Designing a minibinder for a bacterial LysM domain-containing protein

How does a small protein grip a surface where strands and loops present aromatic rings, aliphatic side chains and charged groups side by side? That is the problem posed by this site on a bacterial LysM domain-containing protein. Covering nonpolar surface is generally favorable, but polar groups that lose their water need new partners.

Target sequence: MLFSPTVTDSDLTYEVKPGDALGAIASKHHVTLEVLKRANGLTGDLIRPRQKLKIPNGHFSLLVDKSQNQLLLTQDNQLFKSYPVATGTDGSTPVGTFKIVNKLTNPVWYRQGAVVPPDSPENILGTRWLGFDKKGYGIHGSVDPAGIGKQVTAGCVRLHNADVEELFAIVPVGTDVTVVD

Starting binder, 74 residues: QEDDLSEDDLDDLKIVLSIEQMERIVRTFDTLSPEELLERNDFVRFYFSGLTPGQIRAVLRFLRAILEEWEKLQ

The two are predicted to dock like this:
Amino acid sequence: MLFSPTVTDSDLTYEVKPGDALGAIASKHHVTLEVLKRANGLTGDLIRPRQKLKIPNGHFSLLVDKSQNQLLLTQDNQLFKSYPVATGTDGSTPVGTFKIVNKLTNPVWYRQGAVVPPDSPENILGTRWLGFDKKGYGIHGSVDPAGIGKQVTAGCVRLHNADVEELFAIVPVGTDVTVVD
Amino acid sequence: QEDDLSEDDLDDLKIVLSIEQMERIVRTFDTLSPEELLERNDFVRFYFSGLTPGQIRAVLRFLRAILEEWEKLQ
Repeated sequence: MLFSPTVTDSDLTYEVKPGDALGAIASKHHVTLEVLKRANGLTGDLIRPRQKLKIPNGHFSLLVDKSQNQLLLTQDNQLFKSYPVATGTDGSTPVGTFKIVNKLTNPVWYRQGAVVPPDSPENILGTRWLGFDKKGYGIHGSVDPAGIGKQVTAGCVRLHNADVEELFAIVPVGTDVTVVD
Repeated sequence: QEDDLSEDDLDDLKIVLSIEQMERIVRTFDTLSPEELLERNDFVRFYFSGLTPGQIRAVLRFLRAILEEWEKLQ
């Protein structure tokens, strides 16, 4: 168990410098653009030199509890919110610690050379994809929510679309995902 | 072997990329060596690390087929 200590940034306020872009500031401080915008009441990306931005300083992580079919969103090891999920049949969602490495809005689903567009009722990925650093595994939305709360997937973690959209807005690339049970 | 990956093998890679990411990968392979691509693109490194040149070509054919099918849907 090695972790790189992520210093909770002691400068909760950041002063914008000439040439800064809001997205680069968010990435540098390990927050999503949406979280940074909401923390500062921003509706667009326009910022000006000497503007002061509140930088949220907590670290989010995700815990998938297969035995309960729940995903727990934690901030600094405290429960922030939980979500019902579907997980893999017969406990097939792999146990371990992963990182989110790829985030897609309204993903296109590909199978055997066929393209399933995002608005198709056959696109199993739903509205968001949060891919793990383990190939083929991730957290995604749902075209059919009927299995949420059960171990019924091929191995990915499936949420209601509204729930995965909320997670997508909160957790940046690099967020730890721990799967237990 | 140039066709080391079957359709089932390609599905087993479980590639989830945007159309833009696929276009970038295909275009970049047209201009750079596999070694340069692995150095410069995290998704290429993530998906293609450990593949033989024949397997990489099979994945590229797969991505091109996806892009062609996407074009028909537009």

All structures and binding effects here are computed, and none is measured. Each candidate is compared with the parent sequence, meaning the best design so far, and all substitutions are in the binder.

1. In the binder's strand, I15 grazes target Y110, while V16 packs against target W129 and makes a backbone hydrogen bond to target N102. Would you expect I15F with V16A to help engagement? No, the pair should hinder it greatly. No reliable pose emerges, so contacts cannot explain the loss.

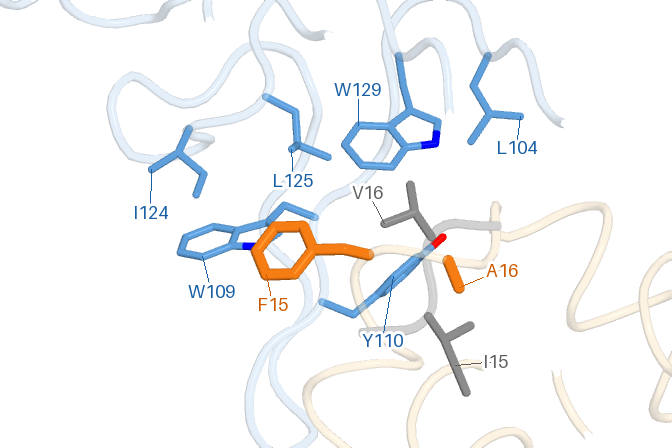
I15F and V16A laid onto the earlier pose near target Y110 and W129, with old side chains gray, new ones orange and target residues blue. Each close-up shows one of several predicted models, with close polar atoms joined by dashes; the description keeps to bonds found in a majority of the models.

2. Binder I15 brushes target Y110, and the backbone of binder L17 hydrogen-bonds to that residue. Does the I15F, L17I candidate bind more tightly than the parent sequence? No, it is predicted to bind less tightly. Its placement is uncertain, and the two effects cannot be separated.

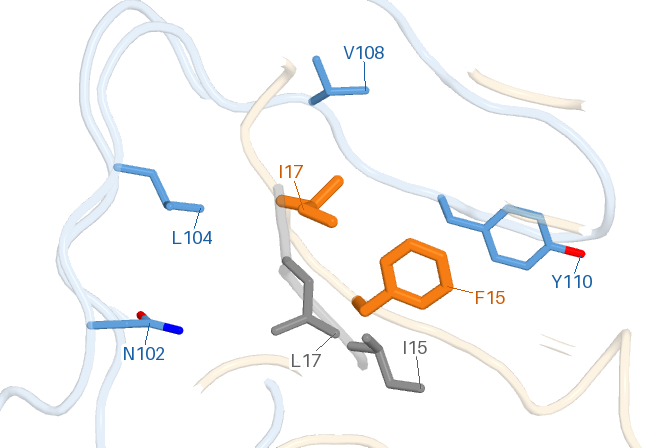
L17I and I15F with target N102, L104, V108 and Y110.

3. Binder E7, in helix 1, lightly touches target Q112, as binder I15 does target Y110. How should E7V with I15F rank against the parent sequence? Below it in predicted binding, with no dependable pose. I15F is common to all three losses, suggesting that the ring suits the starting arrangement poorly, though it has not been tested alone.

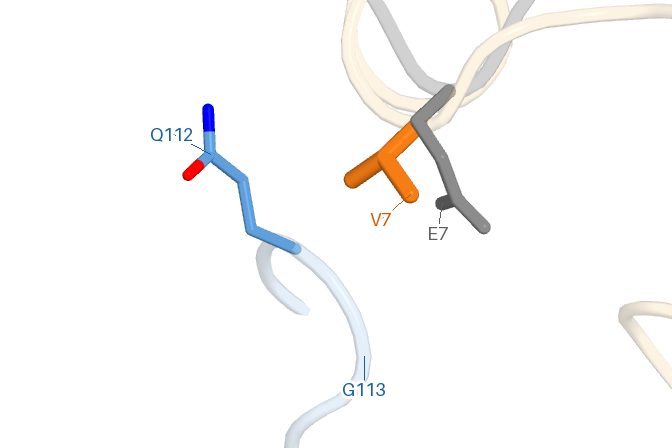
E7V with target Q112 and G113.

4. Binder I19, in helix 2, skims target V108 and Y110, while E69, in helix 5, rests on target V115. Suppose I19L and E69A are introduced: what happens to binding? It would probably weaken. The pose is unresolved, but alanine may be too short to reach V115.

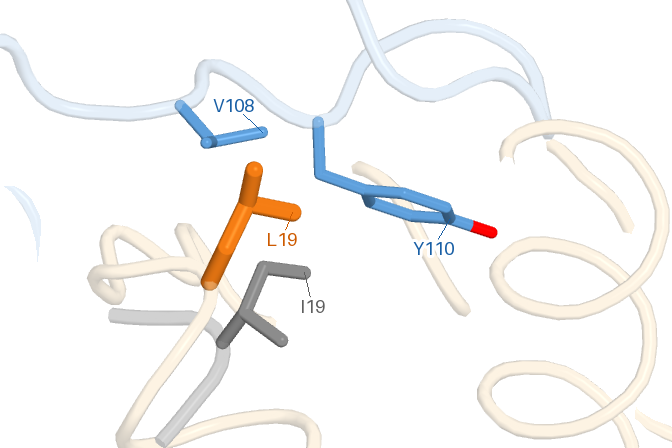
I19L with target V108 and Y110.

5. Binder F46, in helix 4, lies against target loop residues D133, K134 and K135, and F62, in helix 5, just reaches target G113. Would swapping in F46K and F62L be an upgrade? No, a large predicted downgrade, without a trustworthy pose. Losing a broad ring and adding positive charge near two target lysines might contribute.

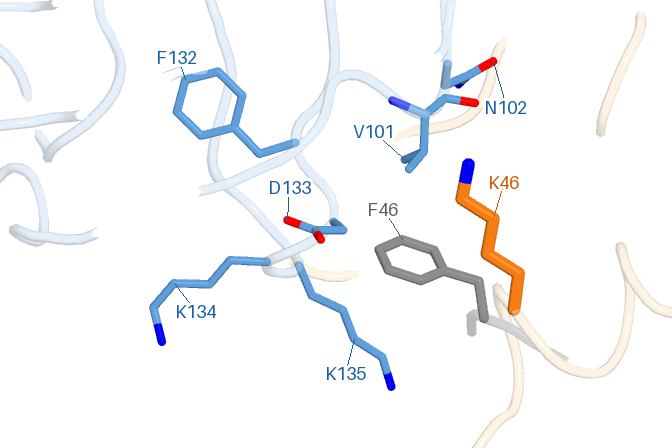
F46K laid onto the earlier pose near target D133, K134 and K135.

6. Binder P53, in helix 5, has no lasting target contact. Would you expect P53D to help engagement? No, it should hinder it severely. No convincing pose is found, and direct contacts offer no explanation.

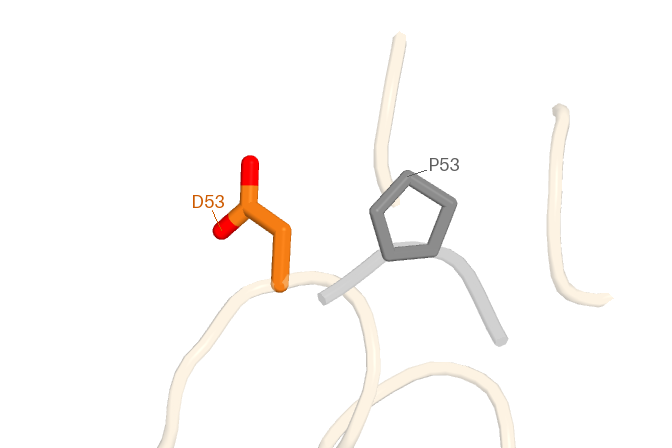
P53D laid onto the earlier pose, with no target residue close enough to draw.

7. Binder L17 hydrogen-bonds through its backbone to target Y110, and I66, in helix 5, sits against target Y110 and V115. Does the L17I, I66F candidate bind more tightly? Yes, tighter binding is predicted, and it becomes the parent sequence. The pose shifts: binder I17 and I15 form backbone-to-backbone hydrogen bonds with target V108 and Y110, respectively. Binder L13 and I15 pack against Y110, and F66 against target V115. Binder D11 loses its bond to the backbone of target Q112, K14 leaves target G136, and V16 loses its bond to target N102. Strand pairing plausibly outweighs these losses, although neither substitution can be credited alone.

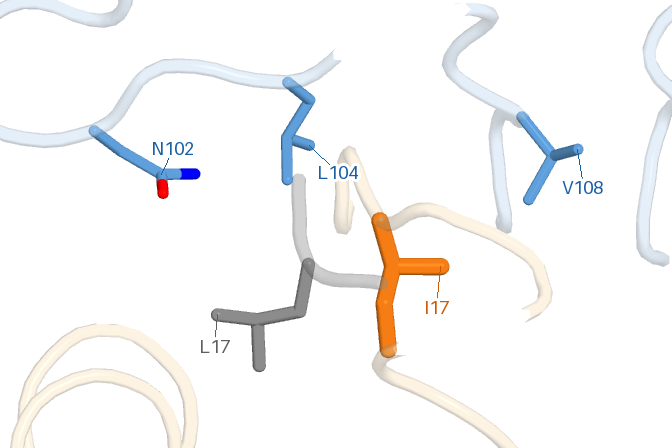
L17I with target N102, L104 and V108.

8. Binder L13, in a loop, now leans on target Y110. How should L13K rank against the parent sequence? Far below it in predicted binding. No reliable pose remains, perhaps because charged lysine is a poor replacement for leucine's nonpolar cover on the ring.

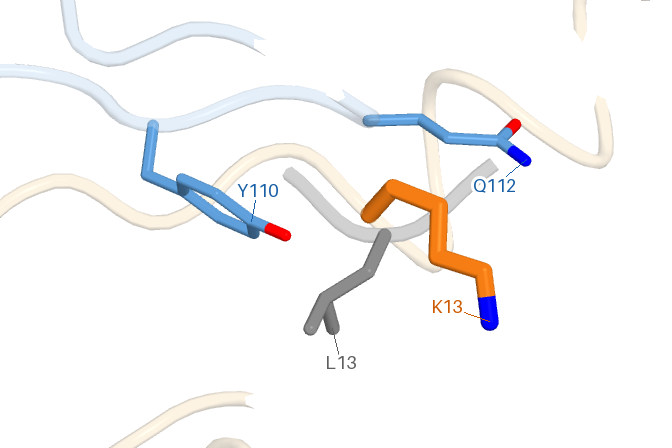
L13K with target Y110 and Q112.

9. Binder S18, in a loop, grazes target L104 and T105, and F43, in helix 4, brushes target N102. Suppose S18K and F43M are introduced: what happens to binding? It is expected to weaken sharply. The candidate cannot be placed with confidence, and such faint original contacts do not explain the drop.

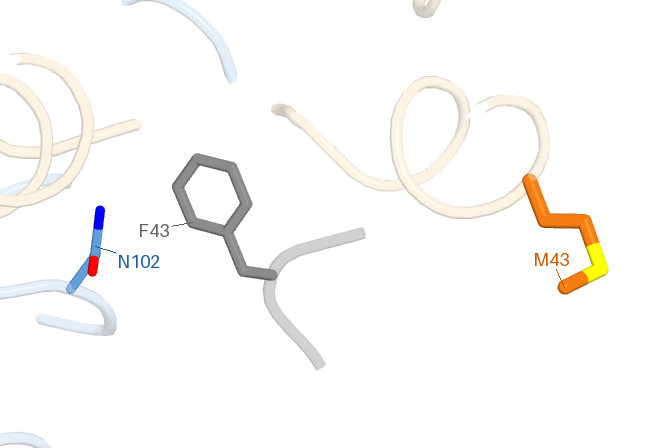
F43M laid onto the earlier pose near target N102.

10. Binder V16, in the strand, now contacts target L125 and W129. Would V16A alone be an upgrade? Yes, a predicted upgrade, and it is carried forward. A16 nestles against target W109 and W129. Binder K14 gains packing on W109, and I17 and M22 on target V108, while binder F62 and W70 lose target A114 and P117, respectively. A smaller side chain may let the strand settle closer. The same substitution fares badly in candidate 1, but there it comes with I15F and a different parent sequence.

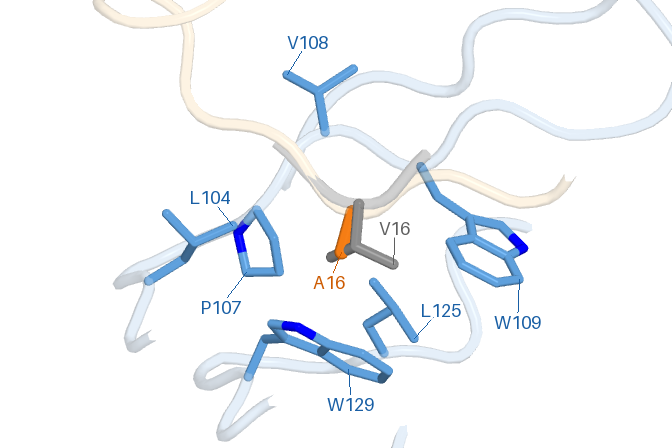
V16A with target V108, W109, L125 and W129.

11. Binder F46 rests on target D133 and K135, and binder F62 on target Y110 and G113. Would you expect F46M with F62M to help engagement? No, they should hinder it. M62 keeps the same partners, but M46 only skims target V101, F132 and K135, and binder Y47 loses its packing on K135. Looser contact with that loop is a likely cause, though not an isolated one.

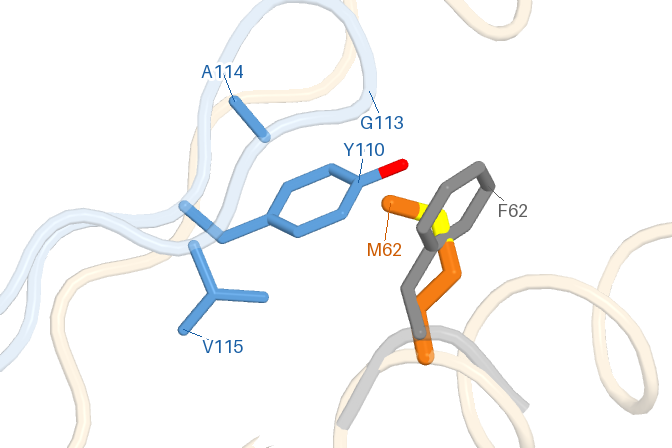
F62M with target Y110, G113, A114 and V115.

12. Binder I17 pairs with and packs against target V108, while W70, in helix 5, meets target P118. Does the I17V, W70H candidate bind more tightly? No, it is predicted to bind far less tightly, and its pose is uncertain. Both side chains shrink, which may remove nonpolar packing in two places.

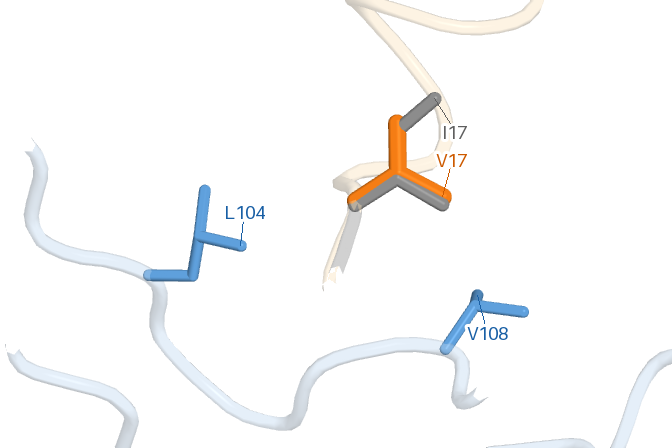
I17V with target L104 and V108.

13. Binder I15 pairs with and packs against target Y110, whereas F29, in helix 2, has no persistent target contact. How should I15F with F29M rank against the parent sequence? Above it in predicted binding, so both are kept. F15 retains both interactions, M29 still lacks a steady partner, and binder Y47 loses its backbone hydrogen bond to target K135. The shifted pose may now accommodate ring-to-ring packing at position 15, unlike the starting pose, but F29M could also contribute.

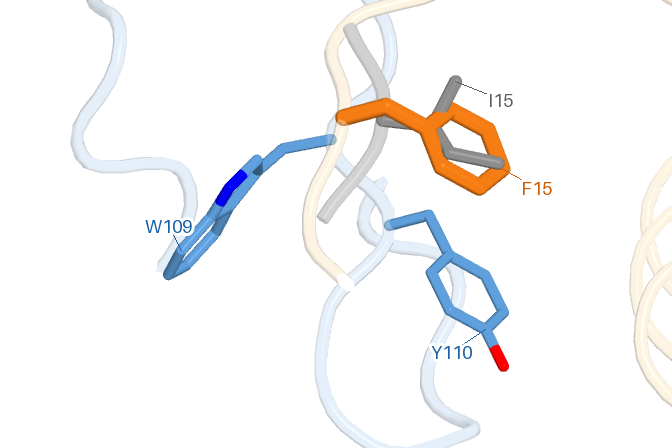
I15F with target W109 and Y110.

14. Binder F15 holds target Y110 through both backbone bonding and packing. Suppose F15L is introduced: what happens to binding? It is predicted to weaken greatly. L15 preserves both kinds of contact, so their presence alone cannot explain this. A flat ring probably fits Y110 better than a branched chain in this pose.

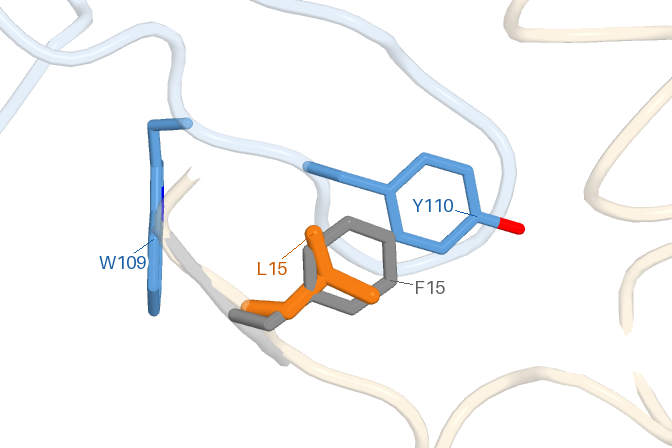
F15L with target W109 and Y110.

15. Binder L63, in helix 5, makes only glancing contact with target Y110 and V115. Would swapping in L63S be an upgrade? No, a large predicted downgrade. Yet S63 hydrogen-bonds to Y110, and binder F62 and W70 gain packing on target V115 and P117, respectively. These gains do not explain the outcome; leucine may be needed to support the binder's own core.

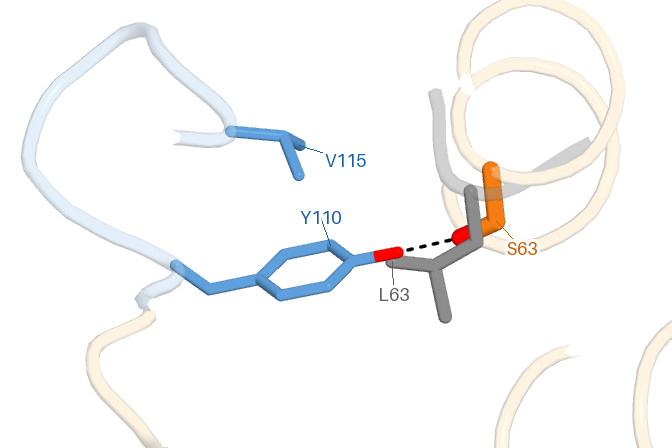
L63S with target Y110 and V115.

16. Binder F15 remains paired with target Y110 and packed against it. Would you expect F15Y to help engagement? No, it should hinder it greatly, and no dependable pose emerges. Tyrosine adds only a hydroxyl, which may be crowded or buried without a partner.

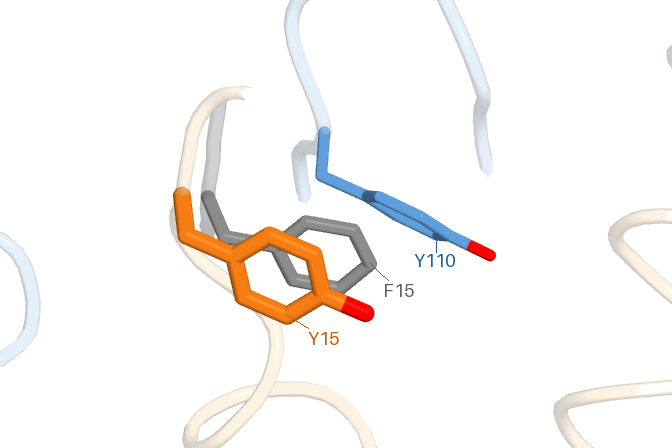
F15Y with target Y110.

17. Binder K14, in the strand, lies against target R111, while binder P53 has no regular target contact. Does the K14E, P53D candidate bind more tightly? No, predicted binding is about as tight, and the parent sequence stays. E14 hydrogen-bonds to and packs against target W109, while D53 finds no steady partner. Given candidate 6, either the cost of P53D depends on context or K14E offsets it.

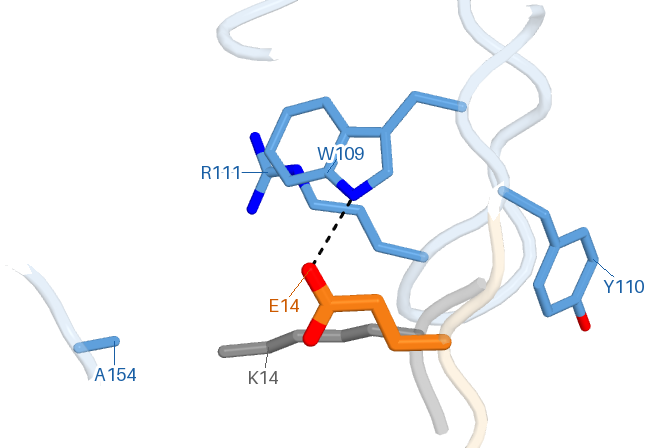
K14E with target W109, Y110, R111 and A154.

The best design is candidate 13, which carries I15F, V16A, L17I, F29M and I66F. It is predicted to bind far better than the start, with a confidently modelled interface.

Final sequence: QEDDLSEDDLDDLKFAISIEQMERIVRTMDTLSPEELLERNDFVRFYFSGLTPGQIRAVLRFLRAFLEEWEKLQ

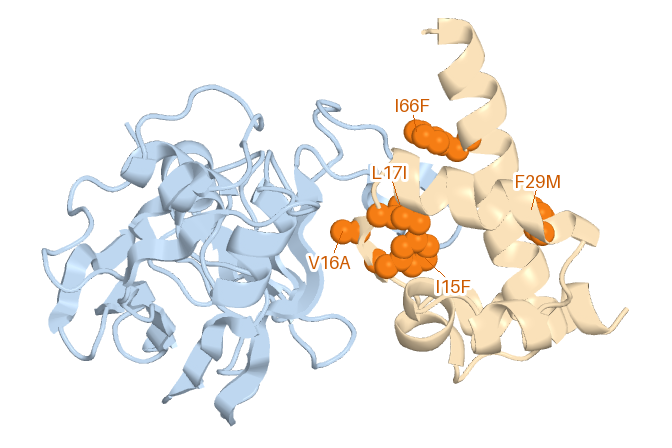
The final complex, with the target pale blue, the binder pale orange and side chains that differ from the start as orange spheres.

The predictions favor a binder strand that pairs with the backbone of target Y110 and V108 through positions 15 and 17. In that pose, they favor phenylalanine at 15, small alanine at 16 against target W129, and nonpolar leucine at 13 over Y110. Isoleucine at 17 packs against V108, though it is only ever changed alongside another position.

Around the strand, the favored design uses aromatic side chains: binder F46 and Y47 on the target loop around K135, F62 on target Y110 and G113, F66 on target V108, V115 and P117, and W70 on target P118. Support for these comes from modelled contacts and paired substitutions.

The predictions argue against lysine at binder position 13, leucine or tyrosine at 15 and serine at 63, and more tentatively against aspartate at 53 or replacing the rings at 46, 62 and 70. Overall, they favor close nonpolar packing around a paired strand, and an extra side-chain hydrogen bond does not guarantee a gain.